# Mutating a minibinder against an EthD family reductase

The target is an EthD family reductase from Chloroflexota, possibly a single domain of it.

Target sequence: MKQEFGNALMVVFMEPESGTEREFNEWYNEHHVPERVSVPGILSARRYELADGEGALKYLAIYELENEEVLHSEDYLKNVEESTPMNFPRPKVQRLVYRQSFPESGAYEDKS

Starting binder: KEEFLRELDELSRELDSDEELRDPERALERVEEIYERIPEEFVKSWEYLKEKYAALRELEKEYAENGASEEELVEIARRKIRLIISQLEQF

A model of the two together, with the target as the first chain:
């Protein structure tokens, strides 16, 4: 399946409590990401670990969205309510939503 | 809003503890207090929350009329907590 670009991103930084990293990553990789991407309009997701820098949360998830209105849809609301809960202490979280400003759609590519 | 999430997490953990230590009736009372106090600005969708919470209130009444078991009270409390949390923090 070809990965598509949307017009918005949901960007989620997280840091689990000391000693819960394994449960956090298992929940995220095995349940949370697949469940979120199943929502119509959430196109894809990727997770990252902090590789360099200080004063930031260790983990990042980036979700490609058709547009930011996906996060207000009934499908999304139901998904959040019914998805697998965290069975470990609540991590530190920062959640941001961005709308693509350039290009207007798709991705800028070098066509050399 | 972090204060609401913290208290809801504590209630959830208590409900998952040994039967001897858990108190689903207290949890239901406390969840009700939280629900009544949540500022609208903290909630993703009040319409969704109100509809679903009302359904859980009706189920609770039905259970009480038939002598609700401890497990039934725990289940309702968990569902109410889960619902509220889903509207306070989404990712």
């Amino acid at each position: 399946m070809k990965q598509e670009f949307g017009n918005a991103l949901m960007v989620v930084f997280m840091e689990p409590e000391s000693g819960t990293e394994r449960e956090f990553n298992e929940w995220y990789n095995e349940h949370h990401v697949p469940e979120r991407v199943s929502v119509p309009g959430i196109l894809s997701a990727r997770r990252y670990e902090l590789a360099d820098g200080e004063g930031a949360l260790k983990y990042l998830a980036i979700y490609e969205l058709e547009n930011e209105e996906v996060l207000h849809s009934e499908d999304y609301l139901k998904n959040v309510e019914e998805s697998t809960p965290m069975n470990f202490p609540r991590p530190k979280v920062q959640r941001l939503v961005y709308r693509q400003s350039f290009p207007e759609s798709g991705a800028y590519e070098d066509k050399s | 809003k972090e204060e609401f999430l913290r208290e809801l997490d504590e209630l959830s953990r208590e409900l998952d503890s040994d039967e001897e230590l858990r108190d689903p009736e207290r949890a239901l009372e406390r969840v009700e207090e939280i629900y009544e106090r949540i500022p609208e600005e903290f909630v993703k969708s009040w319409e969704y929350l109100k509809e679903k919470y009302a359904a859980l209130r009706e189920l609770e009444k039905e259970y009480a009329e038939n002598g609700a078991s401890e497990e039934e009270l725990v289940e309702i409390a968990r569902r109410k907590i889960r619902l509220i949390i889903s509207q306070l923090e989404q990712f």

None of these binders was made or tested, so all structures and binding effects are computed predictions.

## Variant 1

Binding was predicted to be severely impaired by mutating the binder's leucine 5 to glutamate, tyrosine 48 to leucine and glutamine 90 to methionine. Originally, Leu5 lay against target Arg90, Tyr48 touched target Leu77 and hydrogen-bonded to Glu81, and Gln90 rested on target Tyr76. Leucine cannot make tyrosine's hydrogen bond, but the variant had no reliable placement, so no single mutation could be blamed. The starting binder remained the working design.

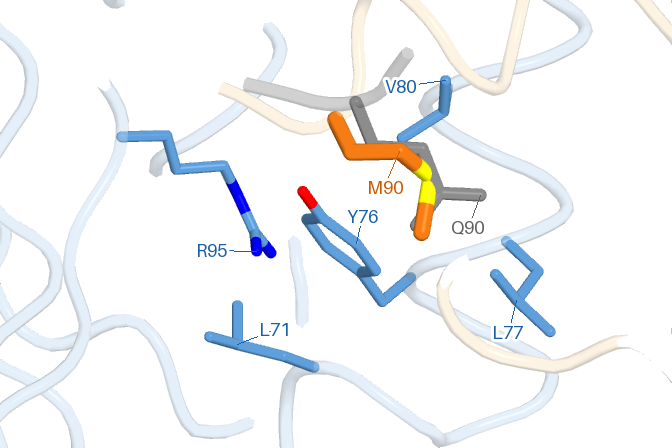
Glutamine 90 to methionine near target Tyr76, Val80 and Arg95, with the old side chain gray, the new one orange and target residues blue. Dashes in these pictures mark polar contacts in a single prediction; the discussion ignores those that don't recur across predictions.

## Variant 2

The expected effect of lysine 44 to arginine, leucine 83 to methionine and isoleucine 85 to valine was strongly detrimental. Lys44 had sat near target Arg95, Leu83 against target Glu81, and Ile85 had only grazed target Arg90. Although these swaps were conservative, no convincing complex emerged to explain the loss.

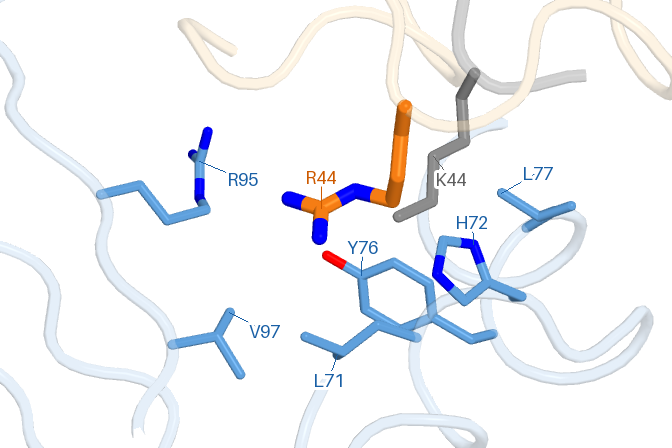
Lysine 44 to arginine near target Leu71, Tyr76 and Arg95.

## Variant 3

Predicted affinity after glutamine 90 to aspartate stood far above that of the working design. In the binder's terminal loop, glutamine had touched target Tyr76 and made a backbone hydrogen bond to target Arg95. Aspartate kept both, adding a salt bridge to Arg95, a hydrogen bond to Tyr76 and contact with Val80. A short, negative side chain apparently suited this spot between an arginine and a tyrosine hydroxyl. This became the working design.

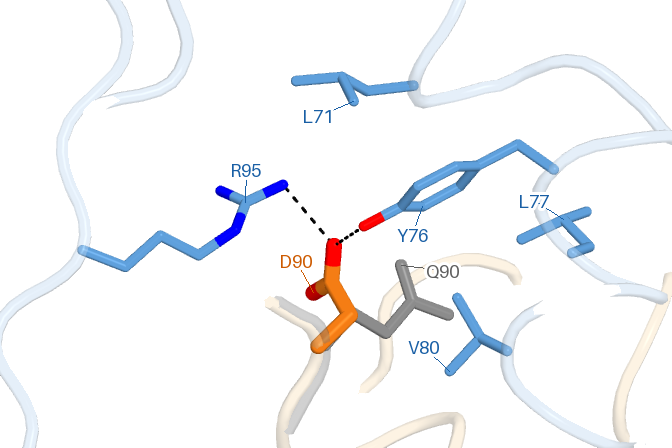
Glutamine 90 to aspartate beside target Tyr76, Val80 and Arg95.

## Variant 4

With leucine 59 to glutamate, isoleucine 81 to alanine and phenylalanine 91 to isoleucine, recognition of the target was predicted to continue about unaltered. Positions 59 and 81 had no lasting target contact either way. Phe91, the binder's last residue, had nestled among target Val12, Met14, Trp27, His32, Met86 and Val93. Isoleucine lost Val12, Val93 and the backbone hydrogen bonds, while binder Lys44 shifted toward target Val80. The contacts did not explain why these losses cost so little, and the variant was not kept.

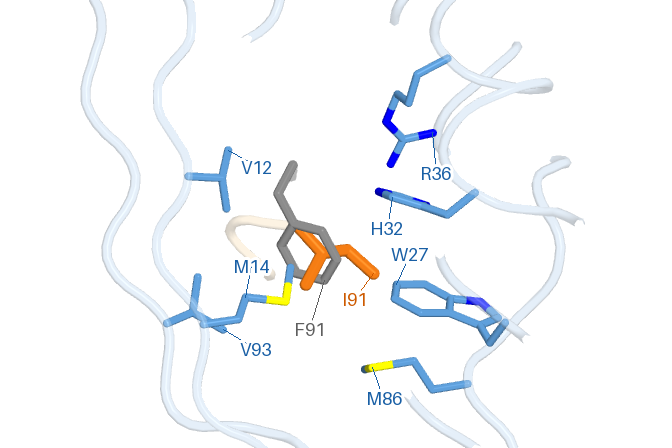
Phenylalanine 91 to isoleucine among target Val12, Met14, Trp27, His32, Met86 and Val93.

## Variant 5

Modelled binding under lysine 44 to arginine, serine 45 to aspartate and glutamate 51 to arginine was improved. Arg44 gave up lysine's contacts with target Leu71 and stayed near the like-charged Arg95, while Asp45 touched target Leu77 as serine had. On helix 3, Glu51 had made no stable contact, but Arg51 formed a salt bridge with target Glu74. Binder Tyr48 also reached Glu74, and binder Lys52 paired with target Glu81.

A better charge match with this acidic target helix was a plausible cause, though none of the mutations was tried alone. All three were carried into the working design.

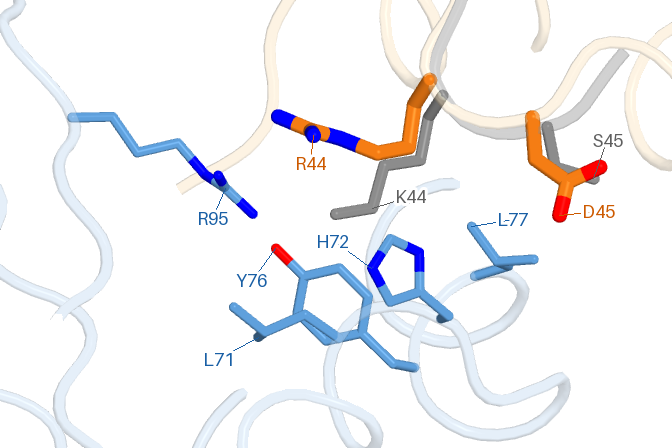
Lysine 44 to arginine and serine 45 to aspartate near target Leu71, Tyr76, Leu77 and Arg95.

## Variant 6

The computed effect of phenylalanine 91 to leucine was detrimental. Leucine still touched target Met14, Trp27 and Met86, but no longer Val12, His32 or Val93, and its backbone bonded to Arg36 instead of His32 and Tyr63. Binder Asp90 also lost target Tyr76 and Val80, which binder Arg44 took over. The aromatic ring probably both filled the pocket and held the neighbouring aspartate in place, so it stayed.

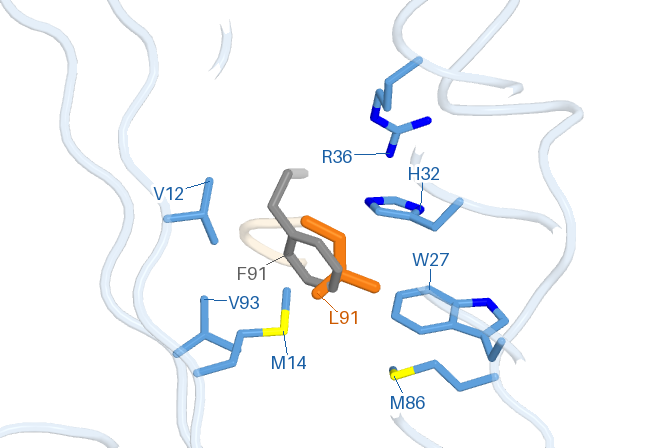
Phenylalanine 91 to leucine among target Met14, Trp27, Arg36 and Met86.

## Variant 7

After arginine 78 to lysine, arginine 79 to lysine and phenylalanine 91 to leucine, expected affinity stood below that of the working design. Positions 78 and 79, on helix 4, did not engage the target before or after. Leu91 again made a reduced set of pocket contacts, and binder Asp90 again let go of target Tyr76 and Val80. As in variant 6, the leucine seemed sufficient to explain the decline.

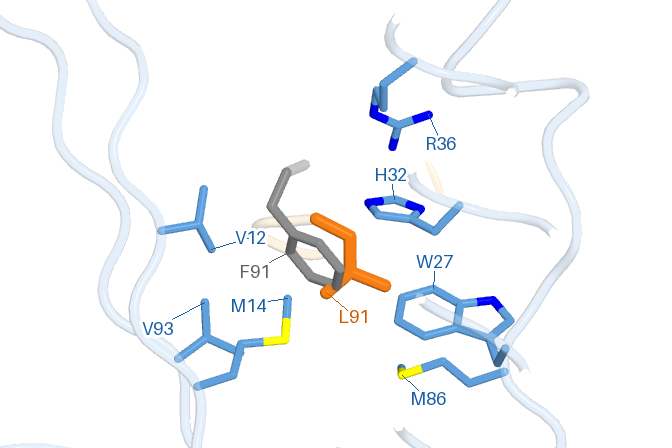
Phenylalanine 91 to leucine near target Val12, Met14, Trp27 and Met86.

## Variant 8

With valine 31 to isoleucine, recognition was predicted to carry on much as before. Neither residue at this helix 2 position made lasting contact with the target, so the extra carbon presumably had nothing to add there. The working design kept valine.

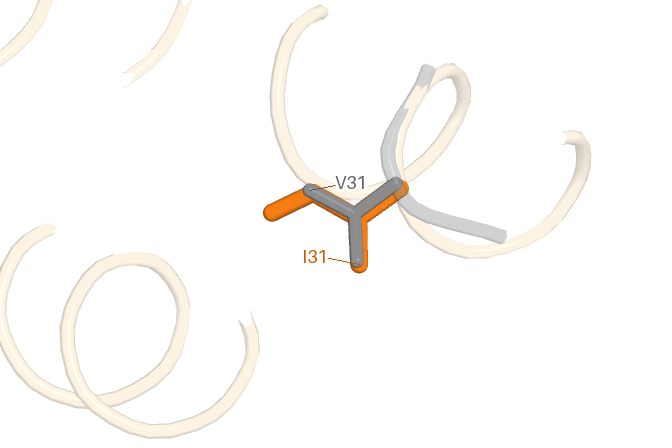
Valine 31 to isoleucine, with no target residue close enough to show.

## Variant 9

Binding under glutamate 89 to aspartate was predicted to be heavily impaired. Both residues formed a salt bridge from the terminal loop to target Arg90, so the contacts did not account for the drop. One possibility was that the shorter side chain could reach the arginine only by straining the loop that carries Asp90 and Phe91.

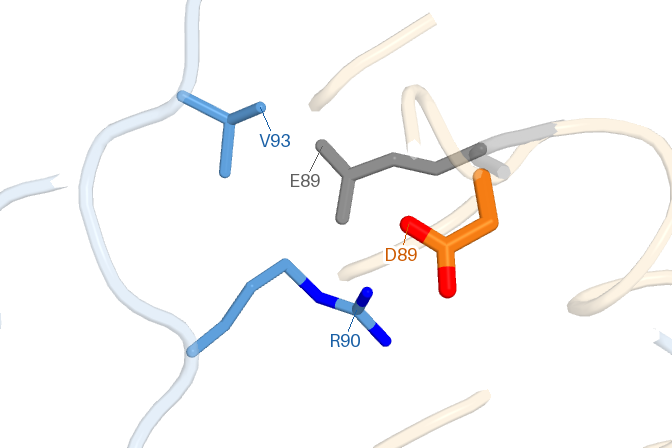
Glutamate 89 to aspartate near target Arg90 and Val93.

## Variant 10

The modelled effect of leucine 5 to glutamine, serine 86 to arginine and phenylalanine 91 to isoleucine was severely detrimental. Leu5 had leaned on target Arg90, Ser86 on target Val80 and Glu81, and Phe91 had filled the pocket. The variant could not be placed with confidence. Arginine may have been too bulky for serine's spot, but the mutations could not be separated.

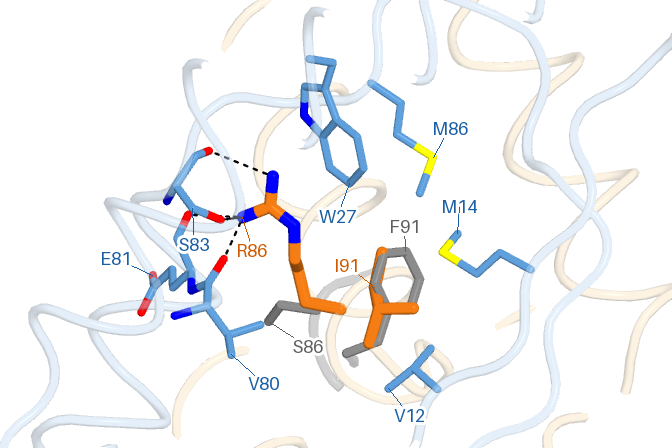
Phenylalanine 91 to isoleucine and serine 86 to arginine near target Trp27, Val80, Glu81 and Met86.

## Variant 11

Computed affinity after aspartate 9 to glutamine, arginine 44 to aspartate and lysine 52 to leucine fell far below that of the working design. The binder adopted a different pose, in which none of the new residues held a target contact. Gone were the salt bridges from Asp9 to target Arg90 and from Lys52 to target Glu81. An acid at position 44 might have complemented target Arg95, but no such pair formed.

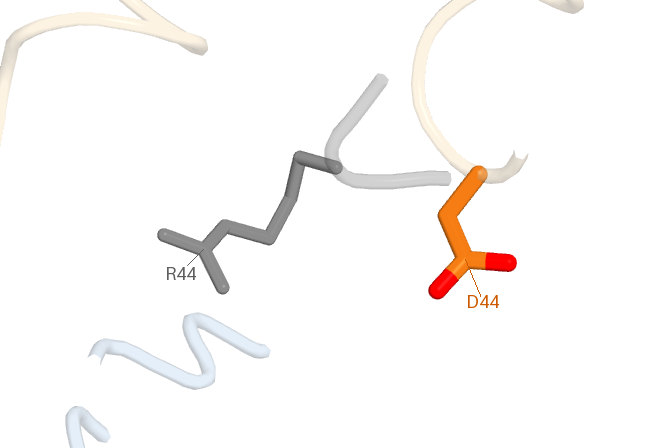
Arginine 44 to aspartate, with the old binder laid onto the new pose and no target residue close enough to show.

## Variant 12

With phenylalanine 91 to isoleucine alone, recognition was expected to deteriorate. Isoleucine touched target Met14, Trp27, His32 and Met86 but missed Val12 and Val93, and binder Asp90 lost target Tyr76 and Val80. In variant 4, with other mutations and an earlier working design, isoleucine had been tolerated and Asp90 had kept those contacts. The cost may therefore depend on whether the neighbouring aspartate is disturbed.

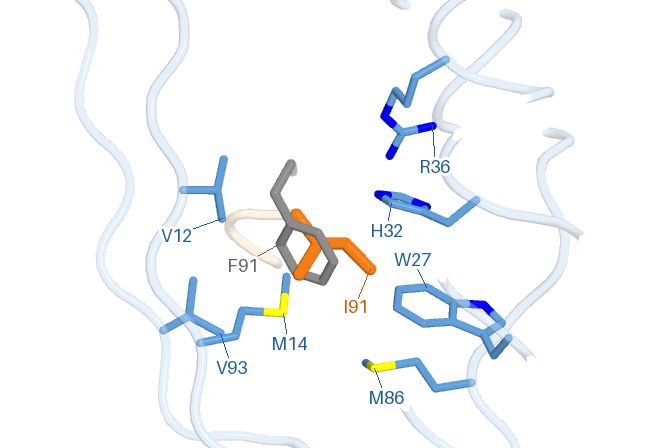
Phenylalanine 91 to isoleucine among target Val12, Met14, Trp27, His32 and Val93.

## Variant 13

Predicted binding under lysine 52 to arginine, alanine 64 to arginine and glutamate 89 to aspartate was greatly impaired. Position 52 kept its salt bridge to target Glu81, position 89 kept its own to target Arg90, and position 64 stayed out of contact. Binder Phe91 lost target Val12. Asp89 was the likeliest cause, having produced a large drop by itself in variant 9.

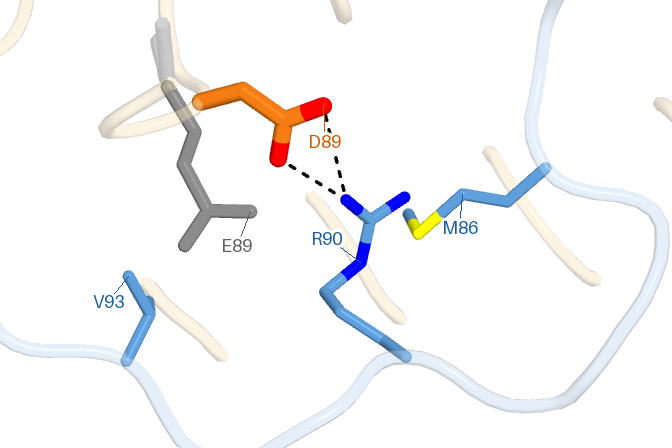
Glutamate 89 to aspartate near target Met86, Arg90 and Val93.

## Variant 14

Essentially no effect on affinity was expected from lysine 52 to arginine alone. Arginine kept lysine's salt bridge to target Glu81 and added one to target Glu82, while binder Arg82 lost its hydrogen bond to the Glu81 backbone. Gain and loss may have cancelled. Either positive residue seemed acceptable, and lysine was retained.

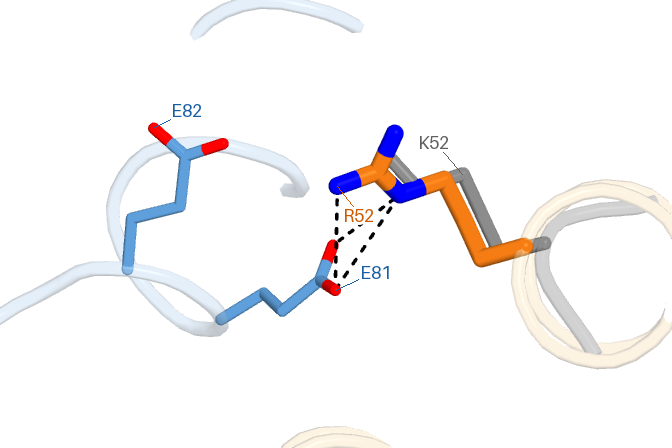
Lysine 52 to arginine facing target Glu81 and Glu82.

## Variant 15

Modelled affinity after glutamate 33 to serine stood roughly level with that of the working design. This helix 2 position lacked a stable target contact with either side chain, so removing the charge broke no pairing across the interface. The mutation was not adopted.

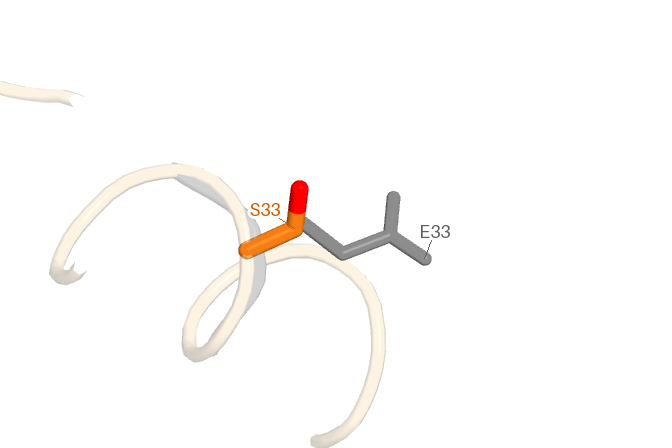
Glutamate 33 to serine, with no target residue near enough to draw.

## Variant 16

With arginine 78 to lysine alone, recognition was predicted to remain about the same. The charge was conserved and neither residue engaged the target, which supported blaming Leu91 in variant 7. Arg78 stayed in the working design.

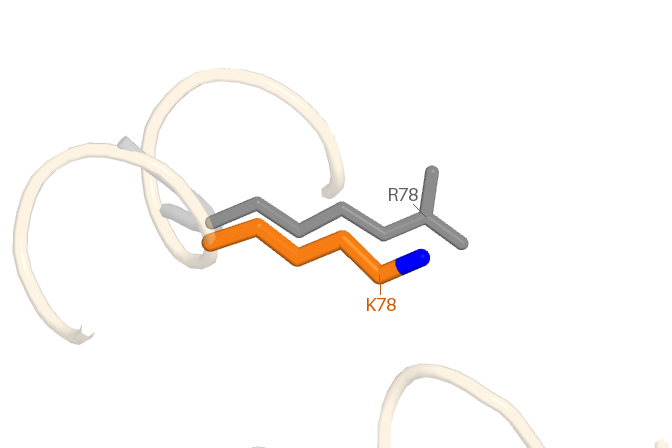
Arginine 78 to lysine, with no target residue near enough to draw.

## Variant 17

Binding under leucine 21 to lysine, isoleucine 84 to leucine and phenylalanine 91 to leucine was computed to be impaired. Positions 21 and 84 had no regular target partners before or after. Leu91 once more missed target Val12, His32 and Val93, and binder Asp90 lost target Tyr76 and Val80. Binder Arg44 also came near the like-charged target Arg36. The resemblance to variant 6 pointed to the missing ring.

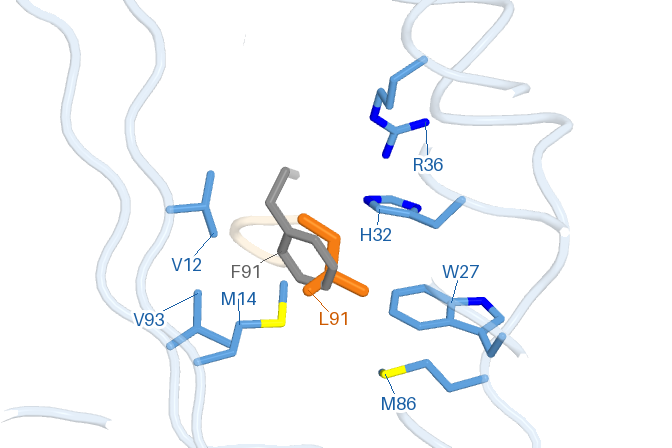
Phenylalanine 91 to leucine near target Trp27, His32, Arg36 and Val93.

## Variant 18

The predicted effect of leucine 83 to aspartate was strongly detrimental. Leucine, on helix 4, had rested against target Glu81. Aspartate still touched it but brought two negative charges together, and binder Ser86 lost its own contact with Glu81. Repulsion probably compounded the loss of leucine's close fit.

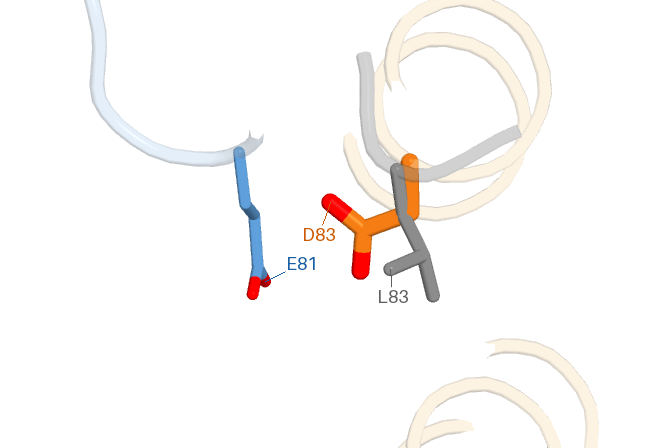
Leucine 83 to aspartate beside target Glu81.

## Variant 19

Expected affinity after leucine 83 to phenylalanine stood far below that of the working design. The ring still touched target Glu81, but binder Ser86 again lost that residue. Binder Phe91 lost target Met86, while binder Glu89 picked up target Val93. Being nonpolar was evidently not enough at position 83, where the extra bulk may have nudged helix 4 and the terminal loop out of position.

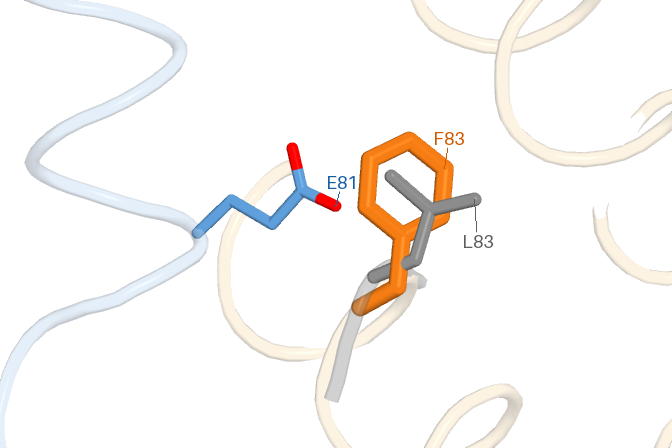
Leucine 83 to phenylalanine beside target Glu81.

## What the predictions favor

The best design overall was variant 5, predicted to bind far better than the start and modelled with a confident interface. It carried lysine 44 to arginine, serine 45 to aspartate, glutamate 51 to arginine and glutamine 90 to aspartate.

Final binder: KEEFLRELDELSRELDSDEELRDPERALERVEEIYERIPEEFVRDWEYLKRKYAALRELEKEYAENGASEEELVEIARRKIRLIISQLEDF

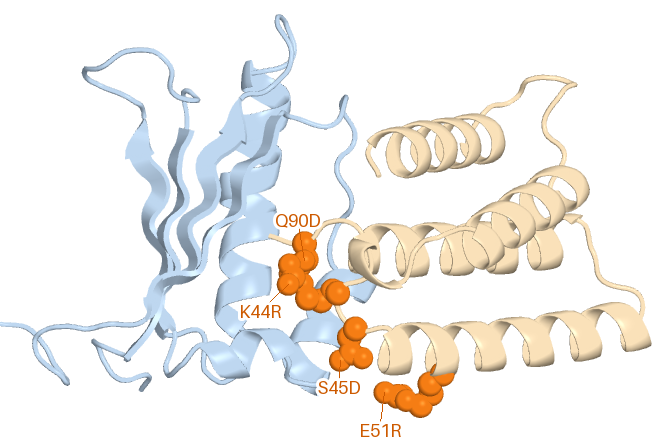
The final complex, with the target pale blue, the binder pale orange and side chains that differ from the start as orange spheres.

The predictions favored a precisely fitted terminal loop: glutamate at binder position 89 for target Arg90, aspartate at 90 for target Tyr76 and Arg95, and phenylalanine at 91 for the largely nonpolar pocket around target Met14, Trp27 and Met86. Along the target's acidic helix, they favored leucine at binder position 83, lysine or arginine at 52 and, less certainly, arginine at 51. Binder Leu5, Asp9, Tyr48 and Ser86 also contacted the target and looked worth keeping, though they were only mutated in groups, and the backbone-bonding Arg82 was never varied.

The changes to avoid were shortening residue 89, putting an acid or a large ring at 83, and trading the ring at 91 for a smaller aliphatic side chain. Single mutations away from the interface made little predicted difference.